Biochemist: The target is a DUF3168 domain-containing protein from Brevundimonas.

Target sequence: MSDPQLPLQAAMLAAAKASPAVTALLGSGSAIRFYDRTPDKPDYPMATFGPMQTIPDYDSCGTVYEIAAQVDCWSMAVGFPEVKRLTAAMVAALDQKLSVTGWAVDRRRCTVRTQREADGLTSRSIISLRYWLRPAA

Starting minibinder sequence: STRAERVARLQRRFARLRAELDRMMEADPDGTDPKVQELVRLATQAVEQLAKIFKADDPTEEDEQELYEHIERLQRAFDQ

Predicted starting complex, target first:
């Protein structure tokens, strides 16, 4: 079984879609504004997958994967309340033991930073997540 | 100057006002200051007009004028 980045990303999207707090802000189903690639003229608020990096665990002989994942939340609303509400909903949906077929998943760490972007209009929260994945028995 | 250039200048002017409002909102986390409440209301109107312009294929002179007026209203409220 190779690096589980694809099934992990699919599970993250599924968890967001299953969260009423997330869908209240981002829309639901296939219309959810949680993107792998940002559209040219996105509606706000929205979220995007950032970099995903697999960190080797040499002690496990390749049986445990540690994955660092980033999710960004974006808002054009005045101040930070909307982006912080979206971020709280997204953290609650993602910083948990996700359901990934074929894998046992543990959450390890979640950190958040919120900032105004250089365009002066957009606020962004950067959610940094860390998971351990082991093949399910 | 072109309309795109004028809108970009209005956007930059608005961005400076938003940065100041962000600081005032951080200083009023409960949202109880009436001046901050009014500034947020006016800034939200400007954001709505900017969003309309960003989504448009060919924003009009009226779209630009409405943006200018929202930003002027916001500026006057800051100056009070």
């Amino acid at each position: 079984m190779s690096d589980p980045q694809l099934p992990l990303q699919a599970a993250m999207l599924a968890a967001a879609k299953a969260s009423p707090a997330v869908t209240a802000l981002l829309g639901s189903g296939s219309a959810i504004r949680f993107y792998d690639r940002t559209p040219d003229k996105p509606d706000y608020p929205m979220a995007t997958f950032g970099p995903m990096q697999t960190i080797p665990d040499y002690d496990s002989c390749g049986t445990v994967y540690e994955i660092a994942a980033q999710v960004d939340c974006w808002s054009m609303a005045v101040g930070f309340p909307e982006v912080k509400r979206l971020t709280a909903a997204m953290v609650a949906a993602l910083d948990q033991k996700l359901s990934v077929t074929g894998w046992a998943v543990d959450r390890r760490r979640c950190t958040v930073r919120t900032q105004r972007e250089a365009d002066g209009l957009t606020s962004r929260s950067i959610i940094s997540l860390r998971y351990w994945l082991r093949p399910a028995a | 100057s072109t309309r795109a250039e004028r809108v970009a200048r209005l956007q930059r002017r608005f961005a400076r006002l938003r940065a100041e409002l962000d600081r005032m909102m951080e200083a009023d986390p409960d949202g109880t200051d009436p001046k901050v409440q009014e500034l947020v209301r006016l800034a939200t109107q400007a954001v709505e007009q900017l969003a309309k312009i960003f989504k448009a294929d060919d924003p009009t002179e009226e779209d630009e004028q409405e943006l200018y007026e929202h930003i002027e209203r916001l500026q006057r409220a800051f100056d009070q």

Every structure and outcome here is predicted, and none is measured.

The first design is Asp22Glu, in the binder's helix 1. Asp22 forms a salt bridge with target Arg116 and a hydrogen bond to the backbone of target Gly79. Is the variant better, worse or a tie?

Structural biologist: A predicted tie. Glu22 keeps both interactions and also rests against target Gly79, so there seems to be room for a longer acidic side chain. The starting sequence remains the template, the best design so far, on which each substitution is made.

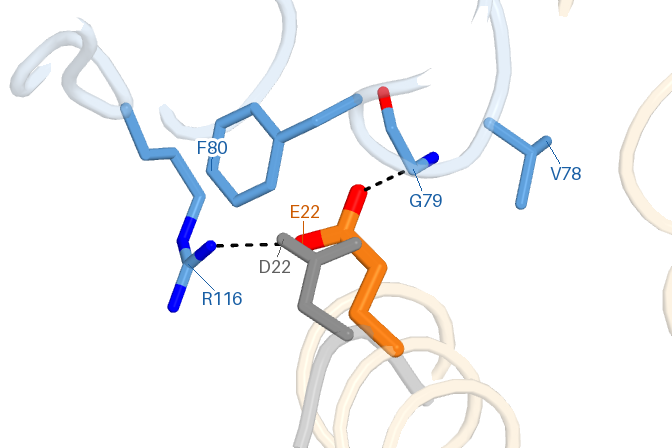
Asp22Glu, with the old side chain in gray, the new one in orange, and target Val78, Gly79, Phe80 and Arg116 in blue. Each close-up shows one of several predicted models, with close polar atoms joined by dashes; the description keeps to bonds found in a majority of the models.

Biochemist: Binder Phe14, in helix 1, lies against target Leu121. Does Phe14Met leave affinity intact?

Structural biologist: Yes, predicted affinity is about the same. Met14 meets the same leucine, which suggests that a flexible hydrophobic side chain can stand in for the ring. The template keeps Phe14.

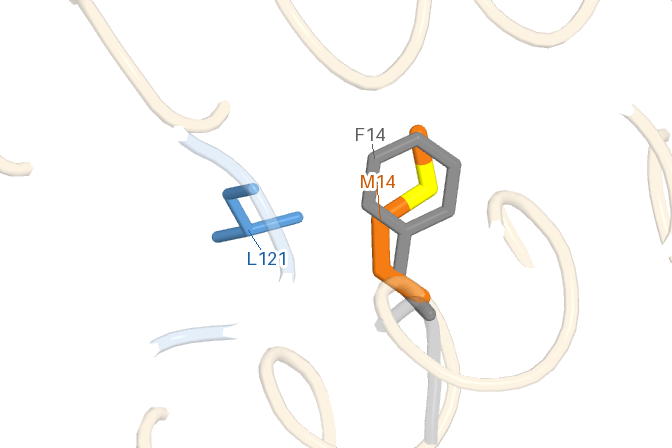
Phe14Met with target Leu121.

Biochemist: In helix 2, binder Val47 contacts target Met76. What's the likely effect of Val47Phe?

Structural biologist: Likely a large loss in predicted binding. The binder can't be placed reliably on the target, so there are no new contacts to describe. The ring may be too bulky for the space valine fills, and Val47 stays.

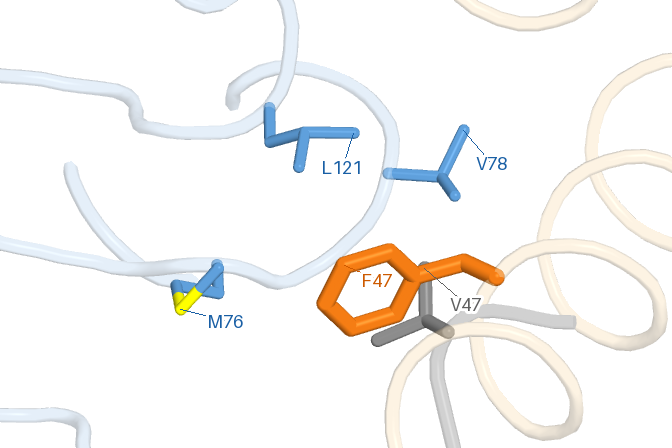
Val47Phe with target Met76, Val78 and Leu121.

Biochemist: Binder Leu50, also in helix 2, sits against target Leu121. How would you tag Leu50Phe: better, worse or tie?

Structural biologist: Better, by prediction, and it becomes the template. Phe50 still meets target Leu121 and may cover it more fully. Binder Gln11 gains a hydrogen bond to the backbone of target Asp119. Binder Arg18 loses its bonds to the backbone of target Met76 and Leu121 but now touches target Val78, which binder Leu21 lets go.

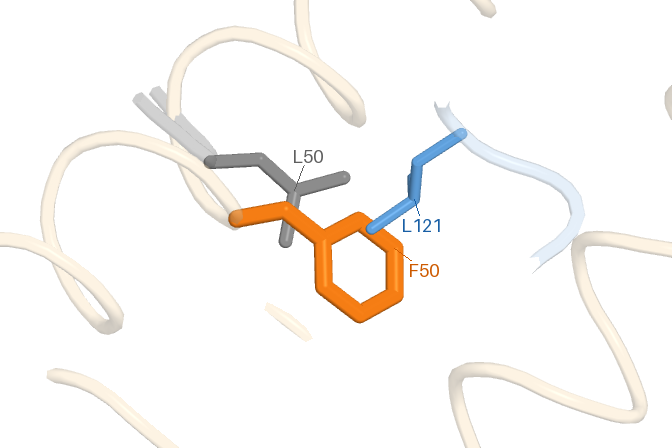
Leu50Phe with target Leu121.

Biochemist: Next along helix 2, binder Ala51 only grazes target Met76. Does Ala51Lys leave affinity where it is?

Structural biologist: No, predicted affinity actually increases. Lys51 lies against target Met76, and binder Lys55 gains contact with target Lys41. The hydrocarbon stretch of Lys51 probably reaches a nonpolar surface that alanine is too short to cover. Lys51 joins Phe50 in the template.

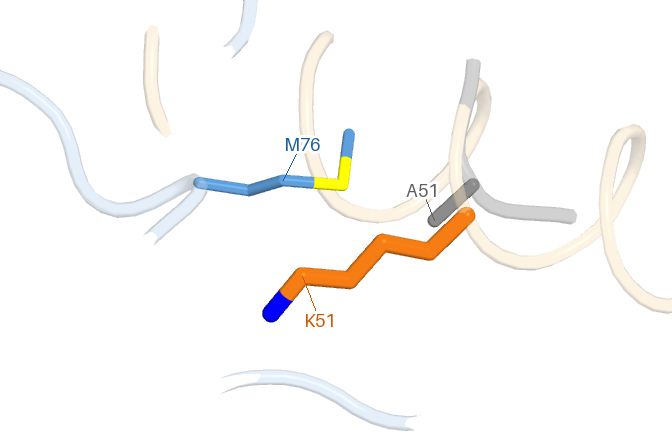
Ala51Lys with target Met76.

Biochemist: Binder Arg18, in helix 1, hydrogen-bonds to the backbone of target Ala77, touches target Val78 and sits near target Arg116. What's the likely effect of Arg18Asn?

Structural biologist: A large predicted gain in binding. Asn18 hydrogen-bonds to the backbone of target Gly120, and binder Ala15, Leu21 and Asp22 pick up contacts with target Gly120, Val78 and Phe80, respectively. A smaller, neutral residue plausibly removes the repulsion between the two arginines and lets the helix settle against the target. Asn18 is carried forward.

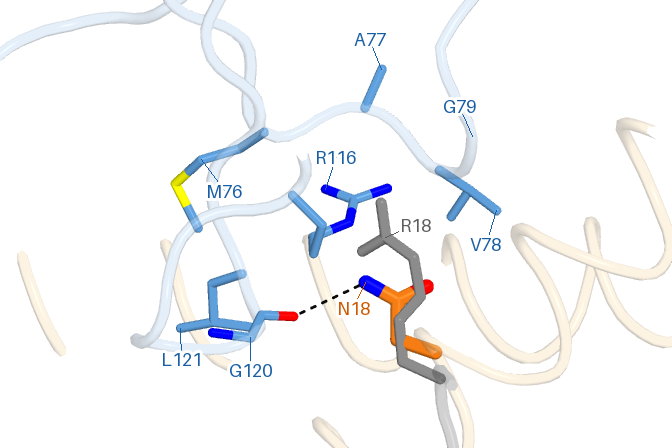
Arg18Asn among target residues including Ala77, Val78, Arg116 and Gly120.

Biochemist: Val47Asp puts an acid where the binder's valine meets target Met76. Better, worse or tie?

Structural biologist: Far worse in the prediction. Asp47 makes a hydrogen bond to the backbone of target Val78, but that probably can't repay the cost of stripping water from a charge in nonpolar surroundings. Taken with the phenylalanine result, this points to a site that suits a compact hydrophobic residue. The template keeps valine.

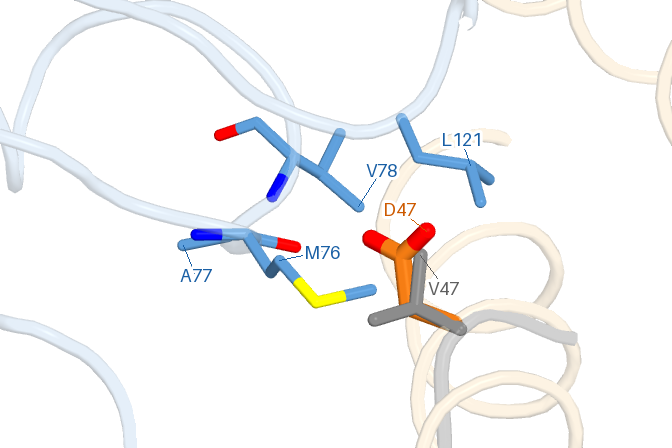
Val47Asp with target Met76, Ala77, Val78 and Leu121.

Biochemist: Binder Ala56, in the loop after helix 2, hydrogen-bonds through its backbone to target Lys41. Does affinity hold with Ala56Ser?

Structural biologist: Yes, it is predicted to hold. Ser56 only brushes target Lys41, so the hydrogen bond may contribute little. The template is unchanged.

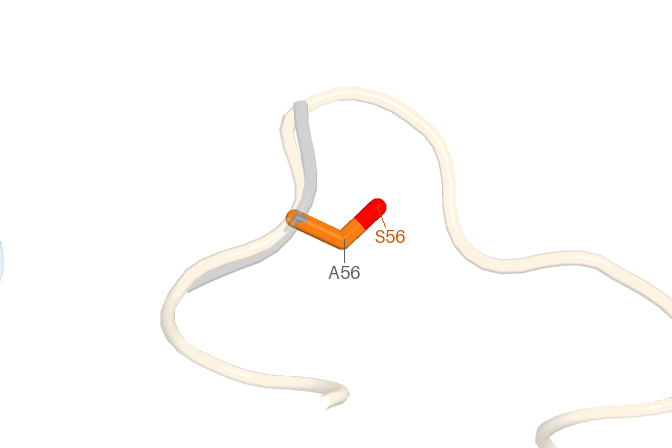
Ala56Ser, with no target residue near enough to be drawn.

Biochemist: In the same loop, binder Asp57 forms a salt bridge with target Lys41. What should we expect from Asp57Tyr?

Structural biologist: No real change in predicted binding. The salt bridge goes, and Tyr57 makes only glancing contact with that lysine. An ion pair on a loop often adds little because water competes for both charges, which may be the case here. Asp57 stays.

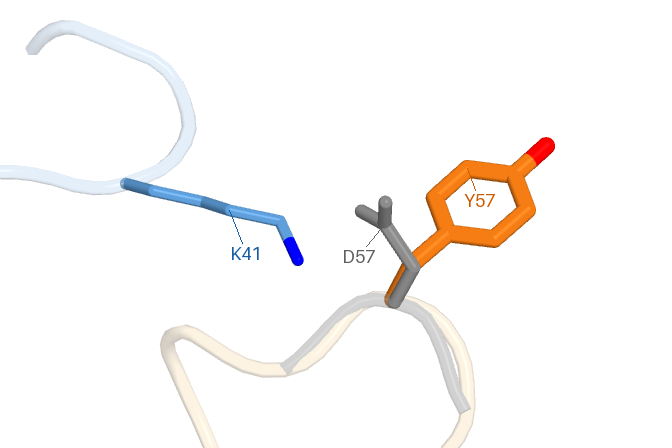
Asp57Tyr with target Lys41.

Biochemist: Phe50Ala removes the binder's ring that rests on target Leu121. Which tag does it get?

Structural biologist: Worse, by a wide predicted margin. Ala50 has no lasting contact with the target. Binder Val47 loses target Met76, while binder Phe54 leaves target Met76 and Leu121 for target Lys41. A large hydrophobic residue at position 50 seems to support its neighbors' packing as well as its own, and the template retains Phe50.

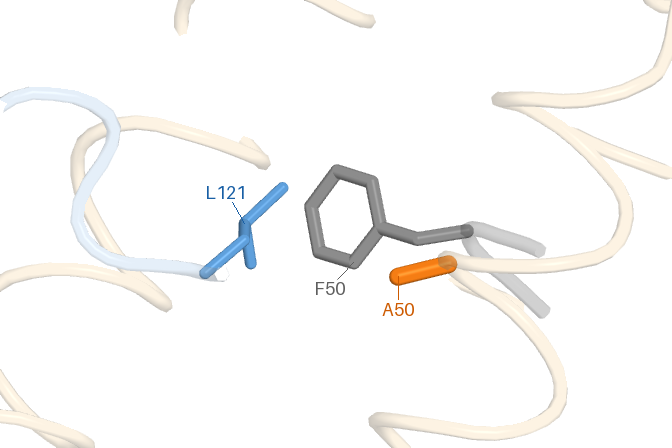
Phe50Ala with target Leu121.

Biochemist: In the template, binder Asp22 touches target Phe80 and pairs with target Arg116. Does Asp22Leu leave affinity intact?

Structural biologist: No, predicted affinity drops. Leu22 still touches target Phe80 but can't form the salt bridge. Binder Met25 also loses target Val78, and binder Glu26 loses target Phe80. Since glutamate ties in the starting sequence, the negative charge probably matters more than the exact length. Asp22 stays.

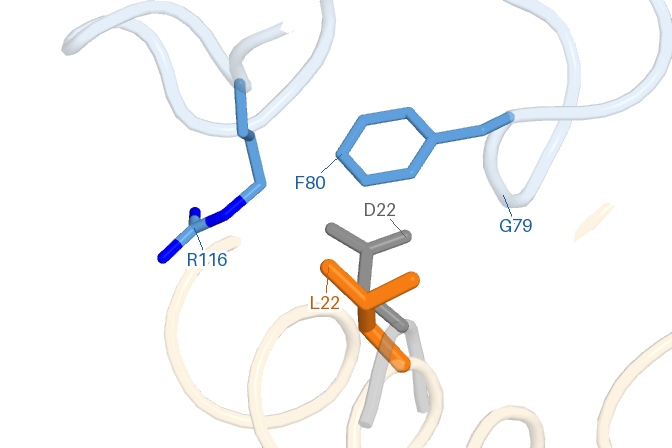
Asp22Leu with target Gly79, Phe80 and Arg116.

Biochemist: Binder Glu26, in helix 1, leans on target Phe80. What's the likely effect of reversing its charge with Glu26Lys?

Structural biologist: Likely no real change in computed binding. Lys26 makes no consistent target contact, so neither the acid nor its contact with the ring appears important. The template stands.

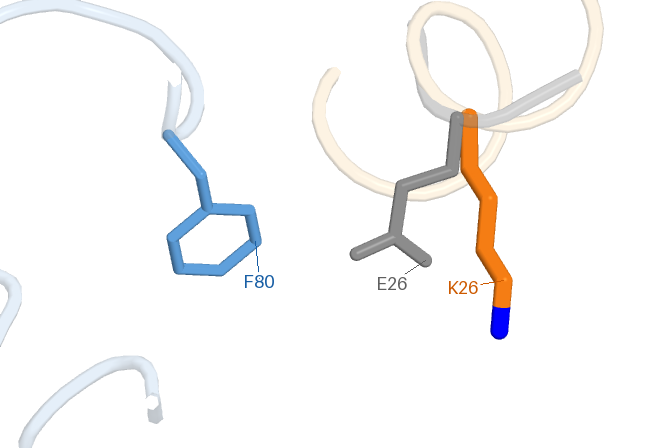
Glu26Lys with target Phe80.

Biochemist: Ala56Leu enlarges the binder loop residue whose backbone bonds to target Lys41. Better, worse or tie?

Structural biologist: The prediction is a tie. Leu56 keeps the backbone hydrogen bond, while binder Glu26 slips away from target Phe80. With serine also tolerated, the side chain at position 56 seems to matter little, and alanine remains.

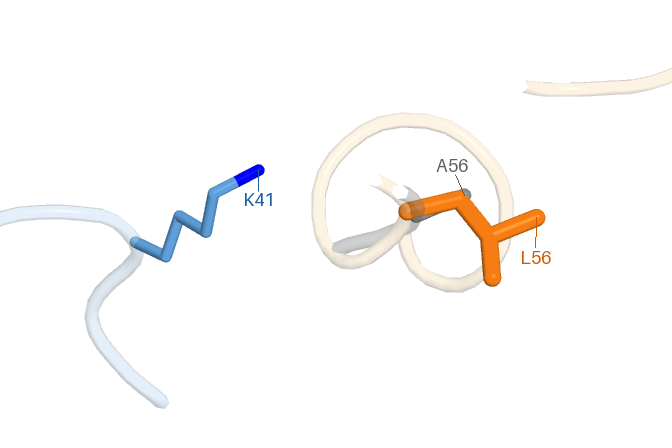
Ala56Leu with target Lys41.

Biochemist: Binder Phe54, in helix 2, spans target Met76 and Leu121. Is affinity preserved with Phe54Leu?

Structural biologist: Yes, modelled affinity is about the same. Leu54 only skims target Lys41, Met76 and Leu121, and binder Ala15 loses target Gly120. The contacts don't explain why this thinner packing carries no clear cost. The template keeps Phe54.

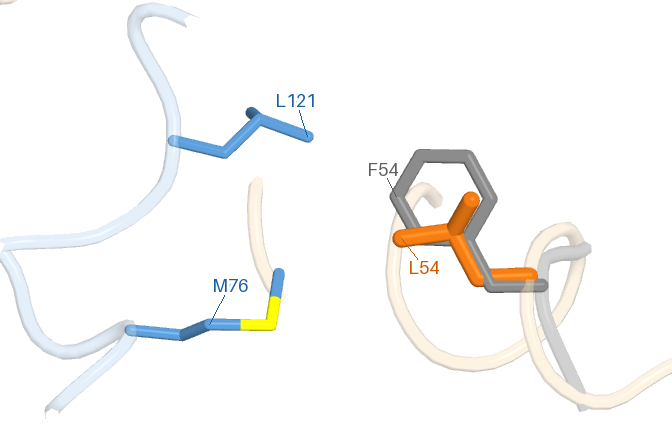
Phe54Leu with target Met76 and Leu121.

Biochemist: Glu26Tyr puts an aromatic ring where the binder's glutamate touches target Phe80. What's the likely effect?

Structural biologist: Binding is expected to stay much the same. Tyr26 forms no stable contact with the target, so being nearby apparently isn't enough to make two rings stack. Glu26 stays.

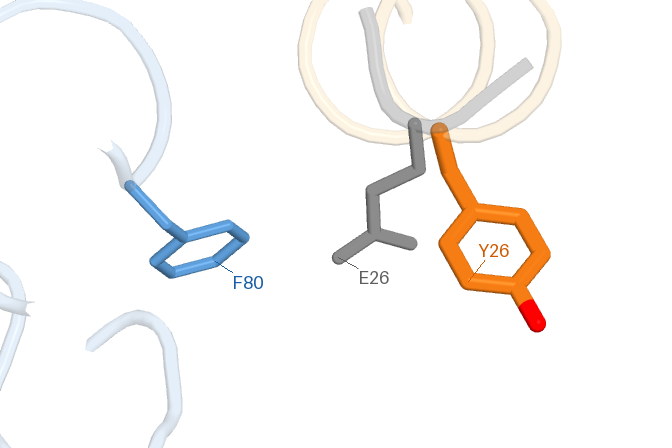
Glu26Tyr with target Phe80.

Biochemist: Phe50Ser swaps the binder's ring on target Leu121 for a small polar group. How would you tag it?

Structural biologist: Worse, as predicted against the template. Ser50 scarcely reaches target Met76 and Leu121, and binder Gln11 loses its bond to the backbone of target Asp119. Binder Val47 and Phe54 both lose target Met76, with Phe54 gaining target Lys41, Pro42 and Tyr44. As with alanine, lost bulk probably unsettles the hydrophobic cluster, though the contacts don't establish why serine costs less. Phe50 is kept.

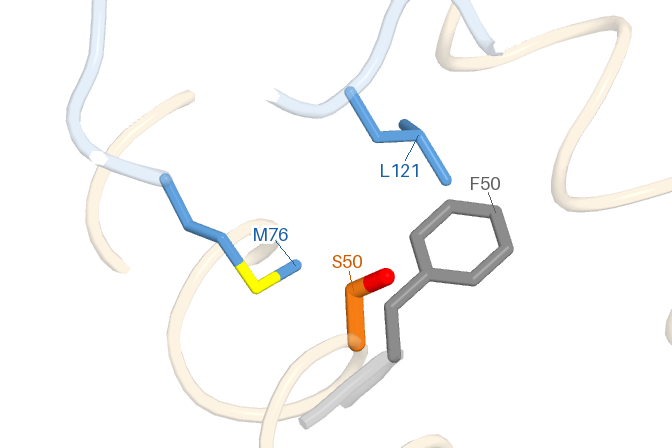
Phe50Ser with target Met76 and Leu121.

Biochemist: Glu26Asn replaces the binder's acid beside target Phe80 with a shorter, neutral amide. Does it leave affinity intact?

Structural biologist: Yes, predicted affinity is intact. Like lysine and tyrosine, Asn26 has no persistent target contact, which again suggests a permissive position. The template doesn't change.

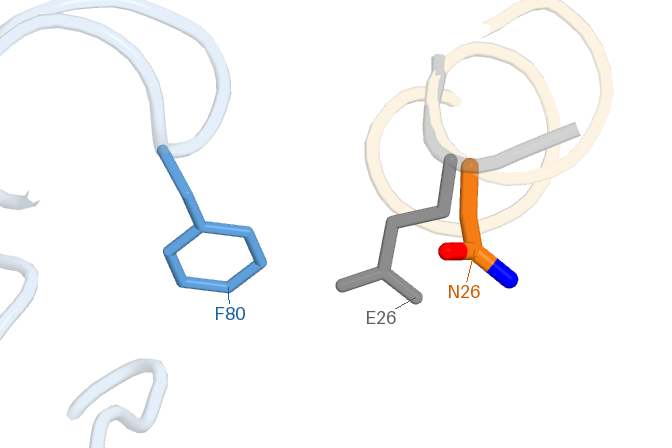
Glu26Asn with target Phe80.

Biochemist: Binder Gln11, in helix 1, hydrogen-bonds to the backbone of target Asp119 and lies against target Leu121. What's the likely effect of Gln11Arg?

Structural biologist: Likely no real change in predicted binding. Arg11 makes both interactions, presumably because it too carries a hydrogen-bond donor on a hydrocarbon stem. Gln11 stays.

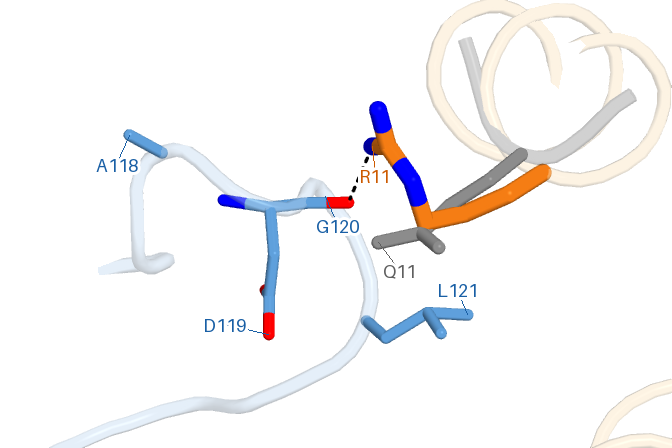
Gln11Arg with target Ala118, Asp119, Gly120 and Leu121.

Biochemist: Which design comes out best overall?

Structural biologist: The one carrying Leu50Phe, Ala51Lys and Arg18Asn. It is predicted to bind far better than the start, and its interface is modelled with confidence.

Final sequence: STRAERVARLQRRFARLNAELDRMMEADPDGTDPKVQELVRLATQAVEQFKKIFKADDPTEEDEQELYEHIERLQRAFDQ

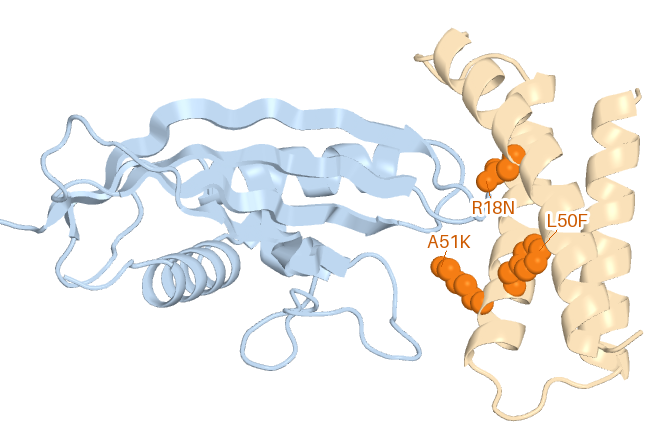
The whole final complex, with the target in pale blue, the binder in pale orange and the side chains that differ from the start as orange spheres.

Biochemist: So what does this target want from a binder?

Structural biologist: The predictions favor hydrophobic cover for the target's loop residues Met76, Val78 and Leu121. On the binder's helix 2, that means a compact nonpolar residue such as valine at 47 and a large one at 50, where phenylalanine beats leucine. At 51, lysine beats alanine, probably through its reach. Binder Leu21, Met25, Val40 and Ala43 surround target Val78, though no substitution tests them.

Near target Arg116, charge appears to matter. The predictions favor a small, neutral hydrogen-bonding residue such as asparagine at binder position 18, and an acid at 22 to make the salt bridge. Binder positions 11, 14 and 54 each accept a broadly similar side chain, while 26, 56 and 57 tolerate quite different ones.

What the predictions disfavor on the binder is arginine at 18, a bulky ring or an acid at 47, a small side chain at 50, and trading the acid at 22 for a hydrophobic residue.